# Side-chain changes in a minibinder against RaiA

The starting design is a helical minibinder of 93 residues, modelled against the ribosome-associated translation inhibitor RaiA from unclassified Candidatus Saccharibacteria. All structures and outcomes here are computed, and none is a measured result.

Target sequence: MVELNISGVHFELDEGIKGYVEKKIGVMDKYVPRNERGASRGEVVLSEEEGKSKNRYTCDVTLYMPHETITAQESTVSIYAAVDIVEEKLKTQLLKHKDKQQNDRQRRRSIRMLKQFRGRR

Starting binder sequence: HESPEEYFERFLEIARENIDEFLEMIEEYEGILSEDELFVLAFQLAVDAFYENVREKGEDDDIGEDLQDFLDEHPEESIRQFLEIYREGVAAQ

Backbone model:
Amino acid sequence: MVELNISGVHFELDEGIKGYVEKKIGVMDKYVPRNERGASRGEVVLSEEEGKSKNRYTCDVTLYMPHETITAQESTVSIYAAVDIVEEKLKTQLLKHKDKQQNDRQRRRSIRMLKQFRGRR
Amino acid sequence: HESPEEYFERFLEIARENIDEFLEMIEEYEGILSEDELFVLAFQLAVDAFYENVREKGEDDDIGEDLQDFLDEHPEESIRQFLEIYREGVAAQ
């Protein structure tokens, strides 16, 4: 589980929405590179804009990882829908981050191989 | 619940199945890159193919990280066995 700090701005947090956020965002650890999972944390801000009839609920998530910070935000007519959309945005960004780490690891191995080949000639 | 050795064997099998394609993909760099650099590029393509195979089967990408752990921990064995596949592929061209 990714450690989350969940807060509200003009939005009353209850156990229902907290549980939903933990269920949707807190389980993103499988998309975090294995070596970063224990050092990663998230901040979730749920807010409501008073007087707005459309897209008045906002979910704002920042995930702090050792090598990259990613953010996602969405405003909708439903806080649950905002969380769902942010989940997908984070998943997309996390998969890109994981791919980058996998590629960087390969690049480092390739450099080591080439150095080794030159040293053995 | 597979062992690192089983992931490595799977990597080698994927490499054998696809070596002709990898050689085709790097063909444009012949005469530009050294033979060592071409070999390293083919090795990278084989690792990429392993990740693609994992994802196609709906498996966890952590399996790819287990393979990369093995490759880093056993660099001489990994190079030796892939080189055999690479040389056989080149000879068949």
């Amino acid at each position: 589980m990714v450690e989350l700090n969940i807060s509200g701005v003009h939005f009353e947090l209850d156990e229902g929405i907290k549980g939903y956020v933990e269920k949707k965002i807190g389980v993103m650890d499988k998309y975090v590179p294995r070596n970063e999972r224990g050092a990663s944390r998230g901040e979730v801000v749920l807010s409501e804009e008073e007087g707005k009839s459309k897209n008045r609920y906002t979910c704002d998530v920042t995930l702090y990882m050792p090598h990259e910070t990613i953010t996602a935000q969405e405003s909708t007519v439903s806080i649950y829908a905002a969380v769902d959309i942010v989940e997908e945005k984070l998943k997309t960004q996390l998969l890109k981050h994981k791919d980058k780490q996998q590629n960087d690891r390969q690049r480092r191995r390739s450099i080591r191989m080439l150095k080794q080949f030159r040293g053995r000639r | 619940h597979e062992s690192p050795e089983e992931y490595f064997e799977r990597f080698l099998e994927i490499a054998r199945e696809n070596i002709d394609e990898f050689l085709e993909m790097i063909e444009e760099y012949e005469g530009i890159l050294s033979e060592d650099e071409l070999f390293v590029l083919a090795f990278q393509l084989a690792v990429d193919a392993f990740y693609e195979n994992v994802r196609e089967k709906g498996e966890d990408d952590d399996i790819g990280e287990d393979l990369q752990d093995f490759l880093d921990e056993h660099p001489e064995e990994s190079i030796r066995q892939f080189l055999e596949i690479y040389r056989e592929g080149v000879a068949a061209q």

The binder lies along an arginine-rich target helix. Binder F39, V40, F43 and I79 cover a patch formed by target M113, L114 and F117, while the acidic third helix of the binder faces target R34, R37, R105, R109 and R112. All mutations are in the binder, and each variant is built on and compared with the best design so far.

## 1. Y51Q/E65K/D72Y

Binder Y51 rests against target Q102, E65 pairs with target R105, and D72 forms salt bridges with target R105, R109 and R112. With these mutations, binding would probably be severely compromised. No reliable complex emerges. Removing acids and adding a lysine opposite so much positive charge is a plausible cause, though losing the tyrosine may also matter.

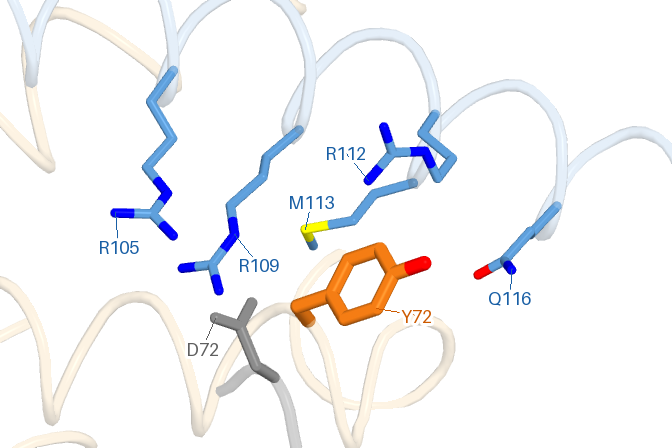
D72Y near target R105, R109 and R112, with the old side chain in gray, the new one in orange and target residues in blue. Only one of the repeated predictions is pictured each time, with dashes for its possible hydrogen bonds; a bond that most other predictions lack is treated as absent in the text.

## 2. E65F/P75L

Binder E65 is bridged to target R105, and P75, in the fourth helix, makes no lasting contact. This variant is predicted to bind much worse, and its placement is uncertain. The lost salt bridge may be costly in this setting, but nothing shows that either new side chain is unsuitable in itself.

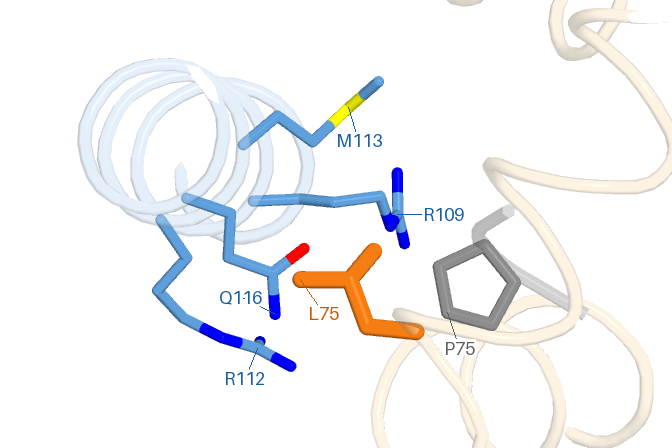
P75L beside target R109, R112, M113 and Q116.

## 3. V40S/E65S/L71I

Binder V40 sits against target S110, M113 and L114, E65 pairs with target R105, and L71 leans on target R109. In the model, the mutated binder engages the target far less readily and finds no dependable position. A small, polar serine probably covers the hydrophobic patch poorly, although the other mutations could share the blame.

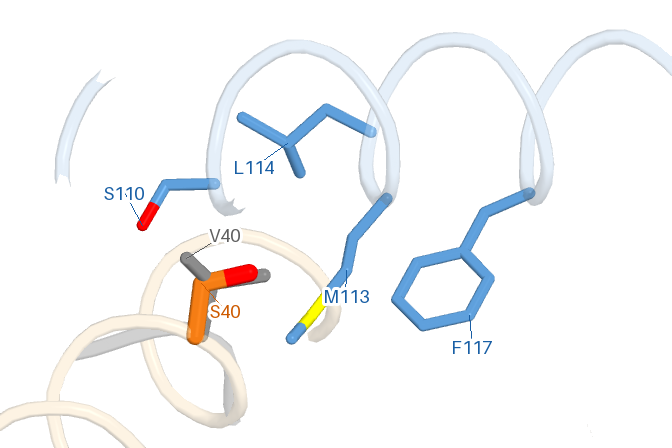
V40S near target S110, M113, L114 and F117, with the variant superimposed on the earlier design's pose.

## 4. Q68D/D72T

Binder Q68 lies against target R105 and R109 and hydrogen-bonds to the latter, while D72 pairs with both and with target R112. The prediction is a worse binder. D68 forms salt bridges with target R105 and R109, but T72 only grazes target R112, and binder E65 and D69 lose their links to target R105. New contacts elsewhere, including binder R55 with target D99, do not compensate, which suggests that the charge at 72 matters.

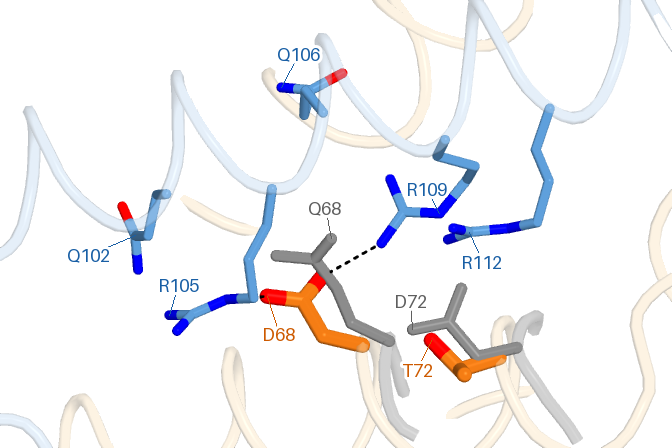
Q68D and D72T among target R105, R109 and R112.

## 5. V40T/R55Y/D61E

Binder V40 occupies the hydrophobic patch, R55 brushes target D99 and Q102, and D61 just reaches target K98 and Q102. The combination appears highly detrimental to predicted binding, leaving no credible pose. Threonine has valine's shape but brings a hydroxyl to target M113 and L114. That may be unfavorable, but it is not tested alone.

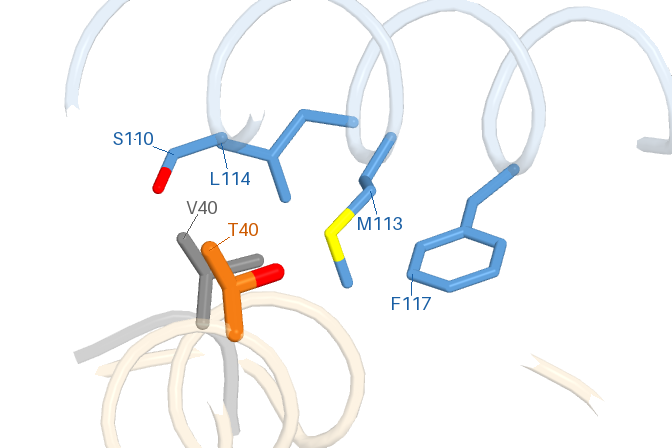
V40T facing target S110, M113, L114 and F117.

## 6. D61F/Q68D/P75L

Binder D61 has only marginal contact with target K98 and Q102, Q68 meets target R105 and R109, and P75 has no steady partner. These mutations would probably improve binding, and the variant becomes the best design so far.

F61 packs against target Y31, L95 and K98, and L75 against target R109, R112 and M113. D68 pairs with target R109, this time with D72 still present. Binder R55 gains a salt bridge to target D99, while E65 shifts from target R105 toward P33 and R34. Added nonpolar contact at both ends of the acidic stretch may explain the gain, since lysine and arginine offer hydrocarbon stems as well as charged tips. No single mutation can be credited.

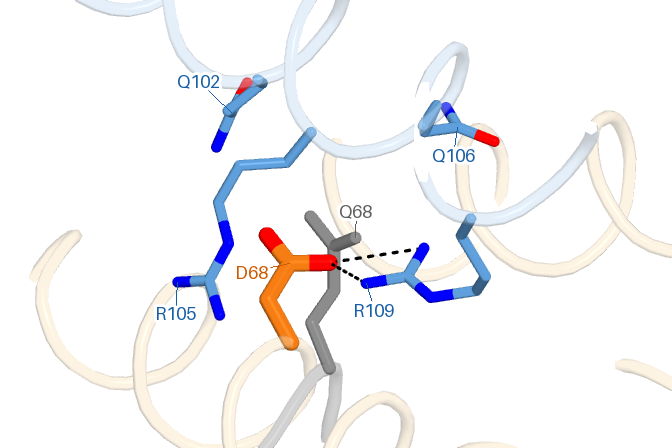
Q68D with target Q102, R105, Q106 and R109.

## 7. G64E/E65F

Binder G64 makes no lasting contact, while E65 now lies against target P33 and R34 and pairs with target R34 and K98. This variant is predicted to bind better and becomes the best design so far.

E64 forms a salt bridge with target K98 and a hydrogen bond with target Q102, and F65 settles against target V32, P33 and K98. Binder D62 gains a salt bridge to target R34 as D69 loses one. The new glutamate seems to take over the pairing with the lysine, letting a ring cover the nonpolar loop. E65F also appears in variant 2, so its effect probably depends on its neighbors.

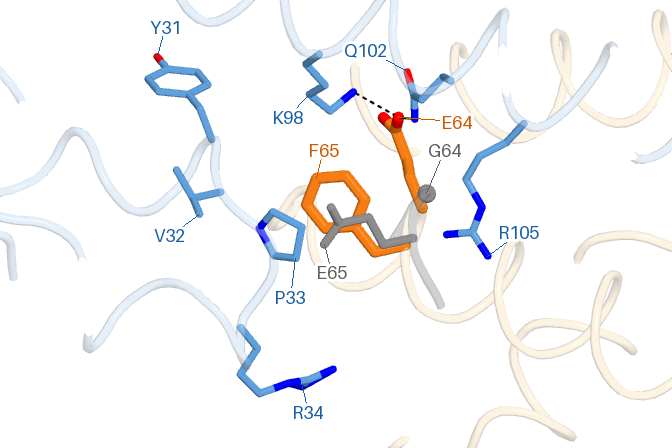
G64E and E65F beside target V32, P33, K98 and Q102.

## 8. D62Y/F65L

Binder D62 forms salt bridges with target R34 and R37, and F65 covers target V32, P33 and K98. The modelled binder now engages the target less readily. Y62 rests on the same arginines without offsetting their charge, and L65 reaches only target P33. Either loss could account for the decline.

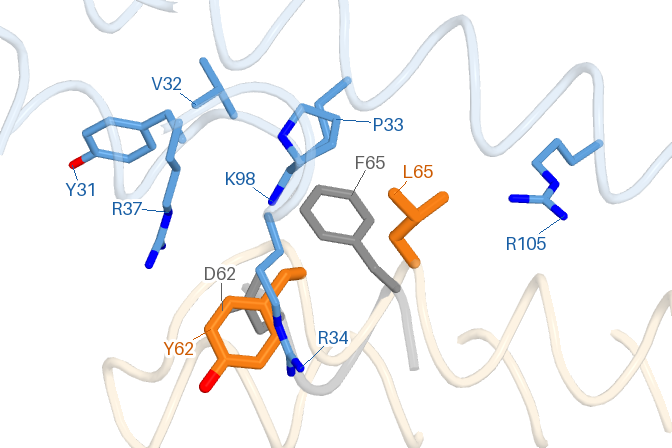
D62Y and F65L near target V32, P33, R34, R37 and K98.

## 9. D66Y/I79W

Binder D66 pairs with target R34, and I79 touches target M113 and F117. The computed result is a weaker binder. W79 keeps the hydrophobic contacts and adds a hydrogen bond to target Q116, but Y66 has no steady partner. Although binder D60 picks up target R34, losing the original salt bridge may outweigh anything the larger ring adds.

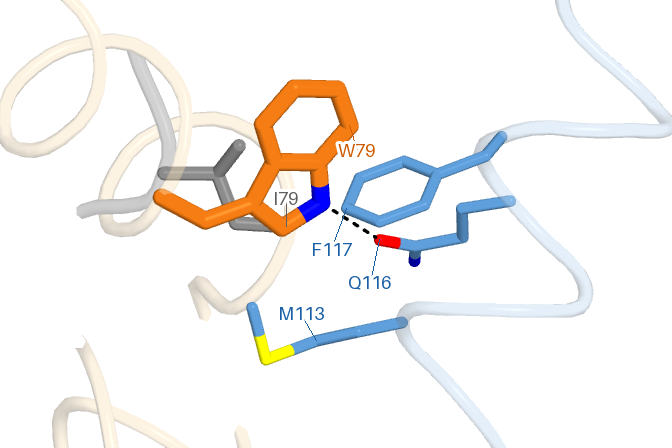
I79W against target M113, Q116 and F117.

## 10. F39W/Y51N

Binder F39 lies on target M113 and F117, and Y51 on target Q102. The pair appears strongly detrimental to predicted binding. W39 retains the same partners, whereas N51 hardly reaches target Q102 and Q106. Binder R55 and E64 lose their hydrogen bonds to target Q102, and D36 loses its salt bridge to target R121. The tyrosine may organize the contacts around Q102, though the bulkier tryptophan could also disturb the fit.

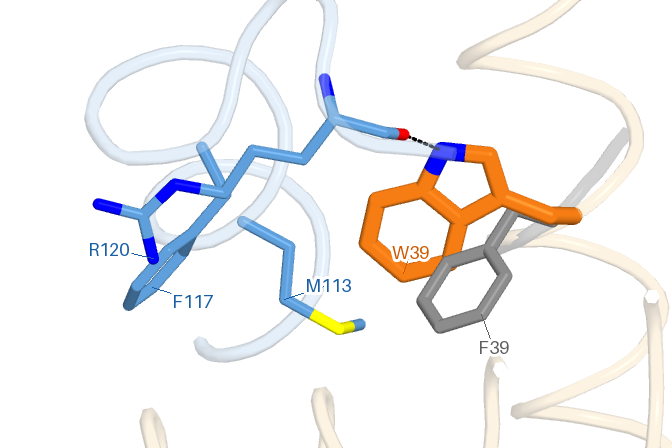
F39W beside target M113, F117 and R120.

## 11. Y51W/R55V/L71I

Binder Y51 rests on target Q102 and L71 on target R109. R55 pairs with target D99 and hydrogen-bonds to target Q102, despite lying near the like-charged target K98. Binding would probably be greatly compromised by these mutations, and no trustworthy complex is obtained. Valine cannot make the arginine's polar contacts, and the altered shapes at 51 and 71 may fit poorly.

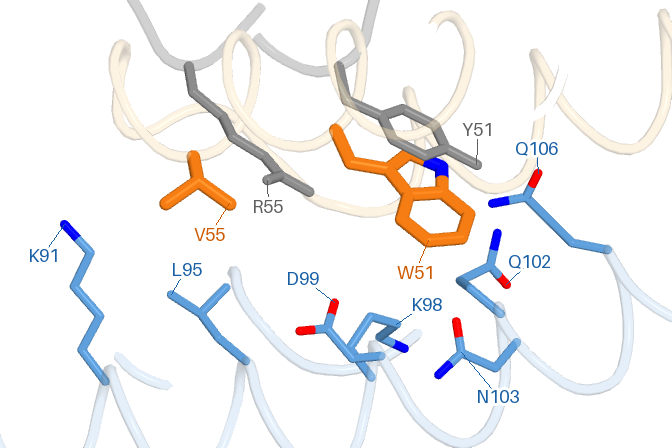
Y51W and R55V near target K98, D99, Q102 and Q106.

## 12. D62L/L71Y/L75M

Binder D62 pairs with target R34 and R37, L71 touches target R109, and L75 touches target R109, R112 and M113. The variant is expected to bind much worse, with no well-defined pose. As in variant 8, the acid at 62 is gone, which may contribute, as may crowding around target R109.

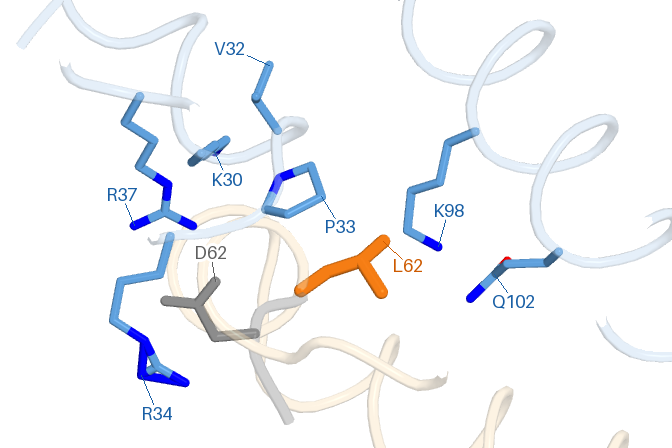
D62L near target R34 and R37, with the variant superimposed on the earlier design's pose.

## 13. F65E/D68L

Binder F65 covers target V32, P33 and K98, while D68 lies against target R105 and pairs with target R109. So mutated, the binder is predicted to engage the target less readily. E65 regains its salt bridges with target R34 and K98 but does not reach target V32, and binder D62 loses its bridge to R34. L68 touches target Q102 and R105 but gives up R109. The result suggests that the ring is better placed at the loop and the acid at the helix.

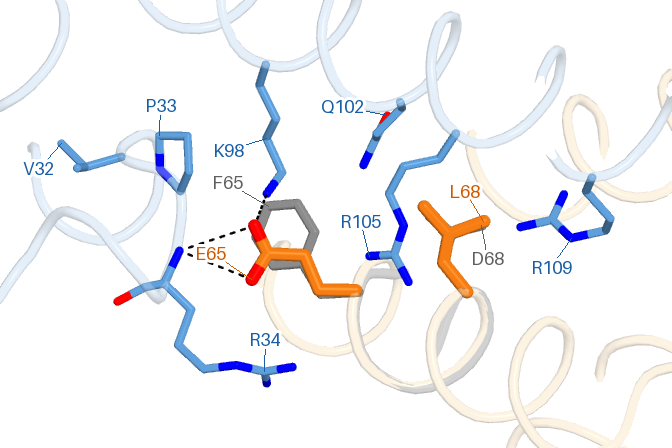
F65E and D68L with target P33, R34, K98, R105 and R109.

## 14. F65L/D72E

Binder F65 lies on the target loop at V32 and P33, and D72 pairs with target R105, R109 and R112. The prediction is a far worse binder that cannot be placed with confidence. Leucine probably covers less of the loop, as in variant 8. Glutamate preserves the charge at 72, but its extra length may misalign the salt bridges.

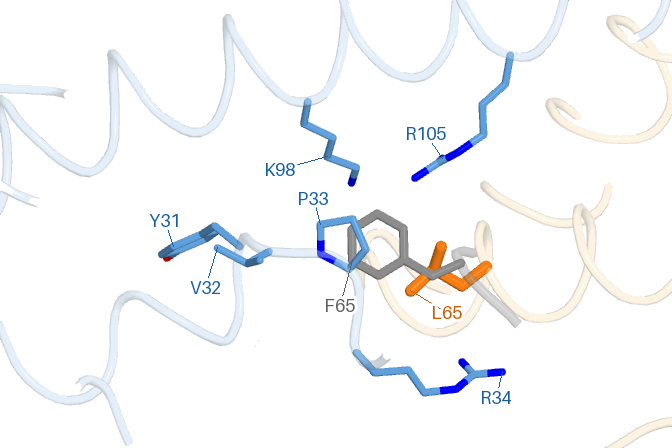
F65L beside target Y31, V32, P33 and K98.

## 15. E52A/E76D

Binder E52 has no steady target partner, and E76 only grazes target Q116. These mutations appear beneficial to predicted binding, making this the best design so far. D76 hydrogen-bonds to target Q116, A52 remains out of contact, and binder F61 loses touch with target L95. The shorter acid may suit the glutamine and alanine may stabilize its own helix, but the contacts explain the gain only partly.

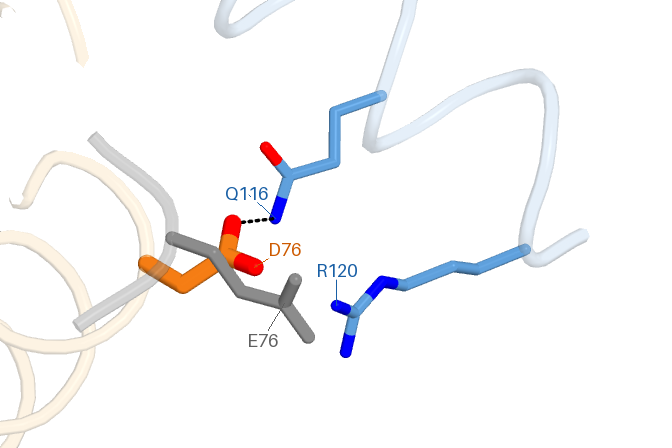
E76D near target Q116 and R120.

## 16. D48N/F70Y

Binder D48 hydrogen-bonds to target Q106, and F70 makes no lasting contact. Binding would probably be about the same with these mutations, which are not carried forward. N48 preserves the hydrogen bond and Y70 stays out of the interface. The neutral glutamine apparently does not need a charged partner.

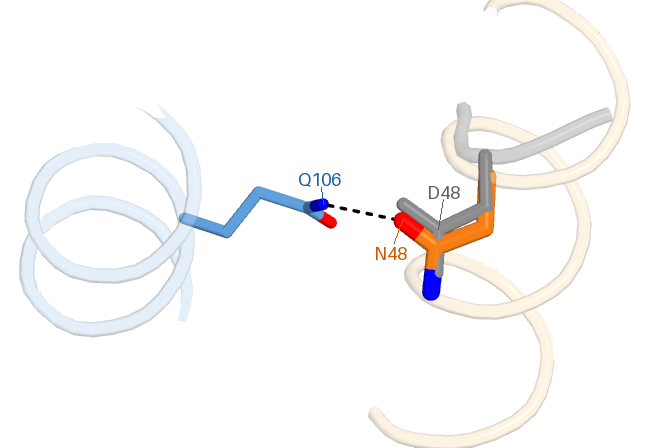
D48N opposite target Q106.

## 17. D48N/K57R

Binder D48 is bonded to target Q106, and K57 has no steady partner. In the model, this variant binds much as before, and it is not kept. N48 again holds the hydrogen bond and R57 adds no contact, supporting the view that an acid or an amide serves at 48.

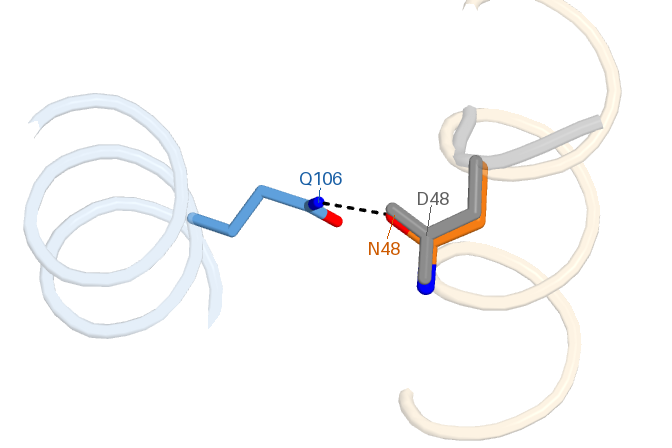
D48N beside target Q106.

## The final design and what the target favors

The best design overall is variant 15, which carries E52A/D61F/G64E/E65F/Q68D/P75L/E76D. It has a confidently modelled interface and is predicted to bind far better than the starting design.

Final binder sequence: HESPEEYFERFLEIARENIDEFLEMIEEYEGILSEDELFVLAFQLAVDAFYANVREKGEDFDIEFDLDDFLDEHLDESIRQFLEIYREGVAAQ

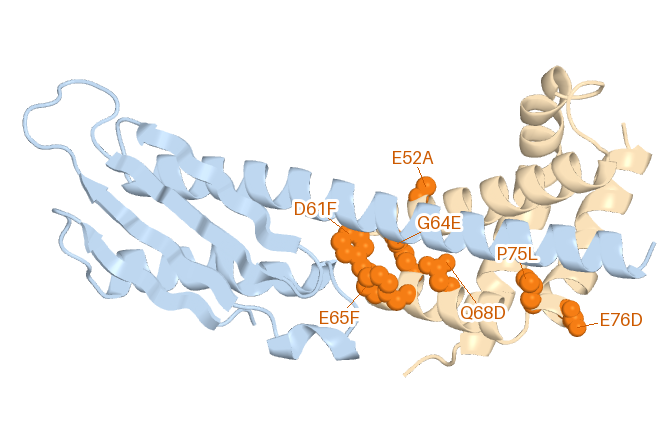
The whole final complex, with the target in pale blue, the binder in pale orange and side chains that differ from the start as orange spheres.

The predictions favor acids facing the target's basic residues: binder D62 and D66 at target R34 and R37, E64 at target K98, and D68, D69 and D72 along target R105, R109 and R112. They favor nonpolar contact on either side. Binder F61 and F65 cover target Y31, V32, P33 and K98, while F39, V40, F43, L75 and I79 cover the patch around target M113 and F117, with L71 on target R109.

Polar partners complete the interface, with binder Y51 and R55 near target Q102 and D99, an acid or amide at 48 for target Q106, and D76 for target Q116.

The predictions argue against removing the acids at binder 62, 66 or 68, shrinking F65, placing a hydroxyl at 40, or replacing Y51, R55, L71 or D72. Because every variant combines mutations, these preferences are inferences, and a substitution that fares poorly in one setting can belong to an improvement in another.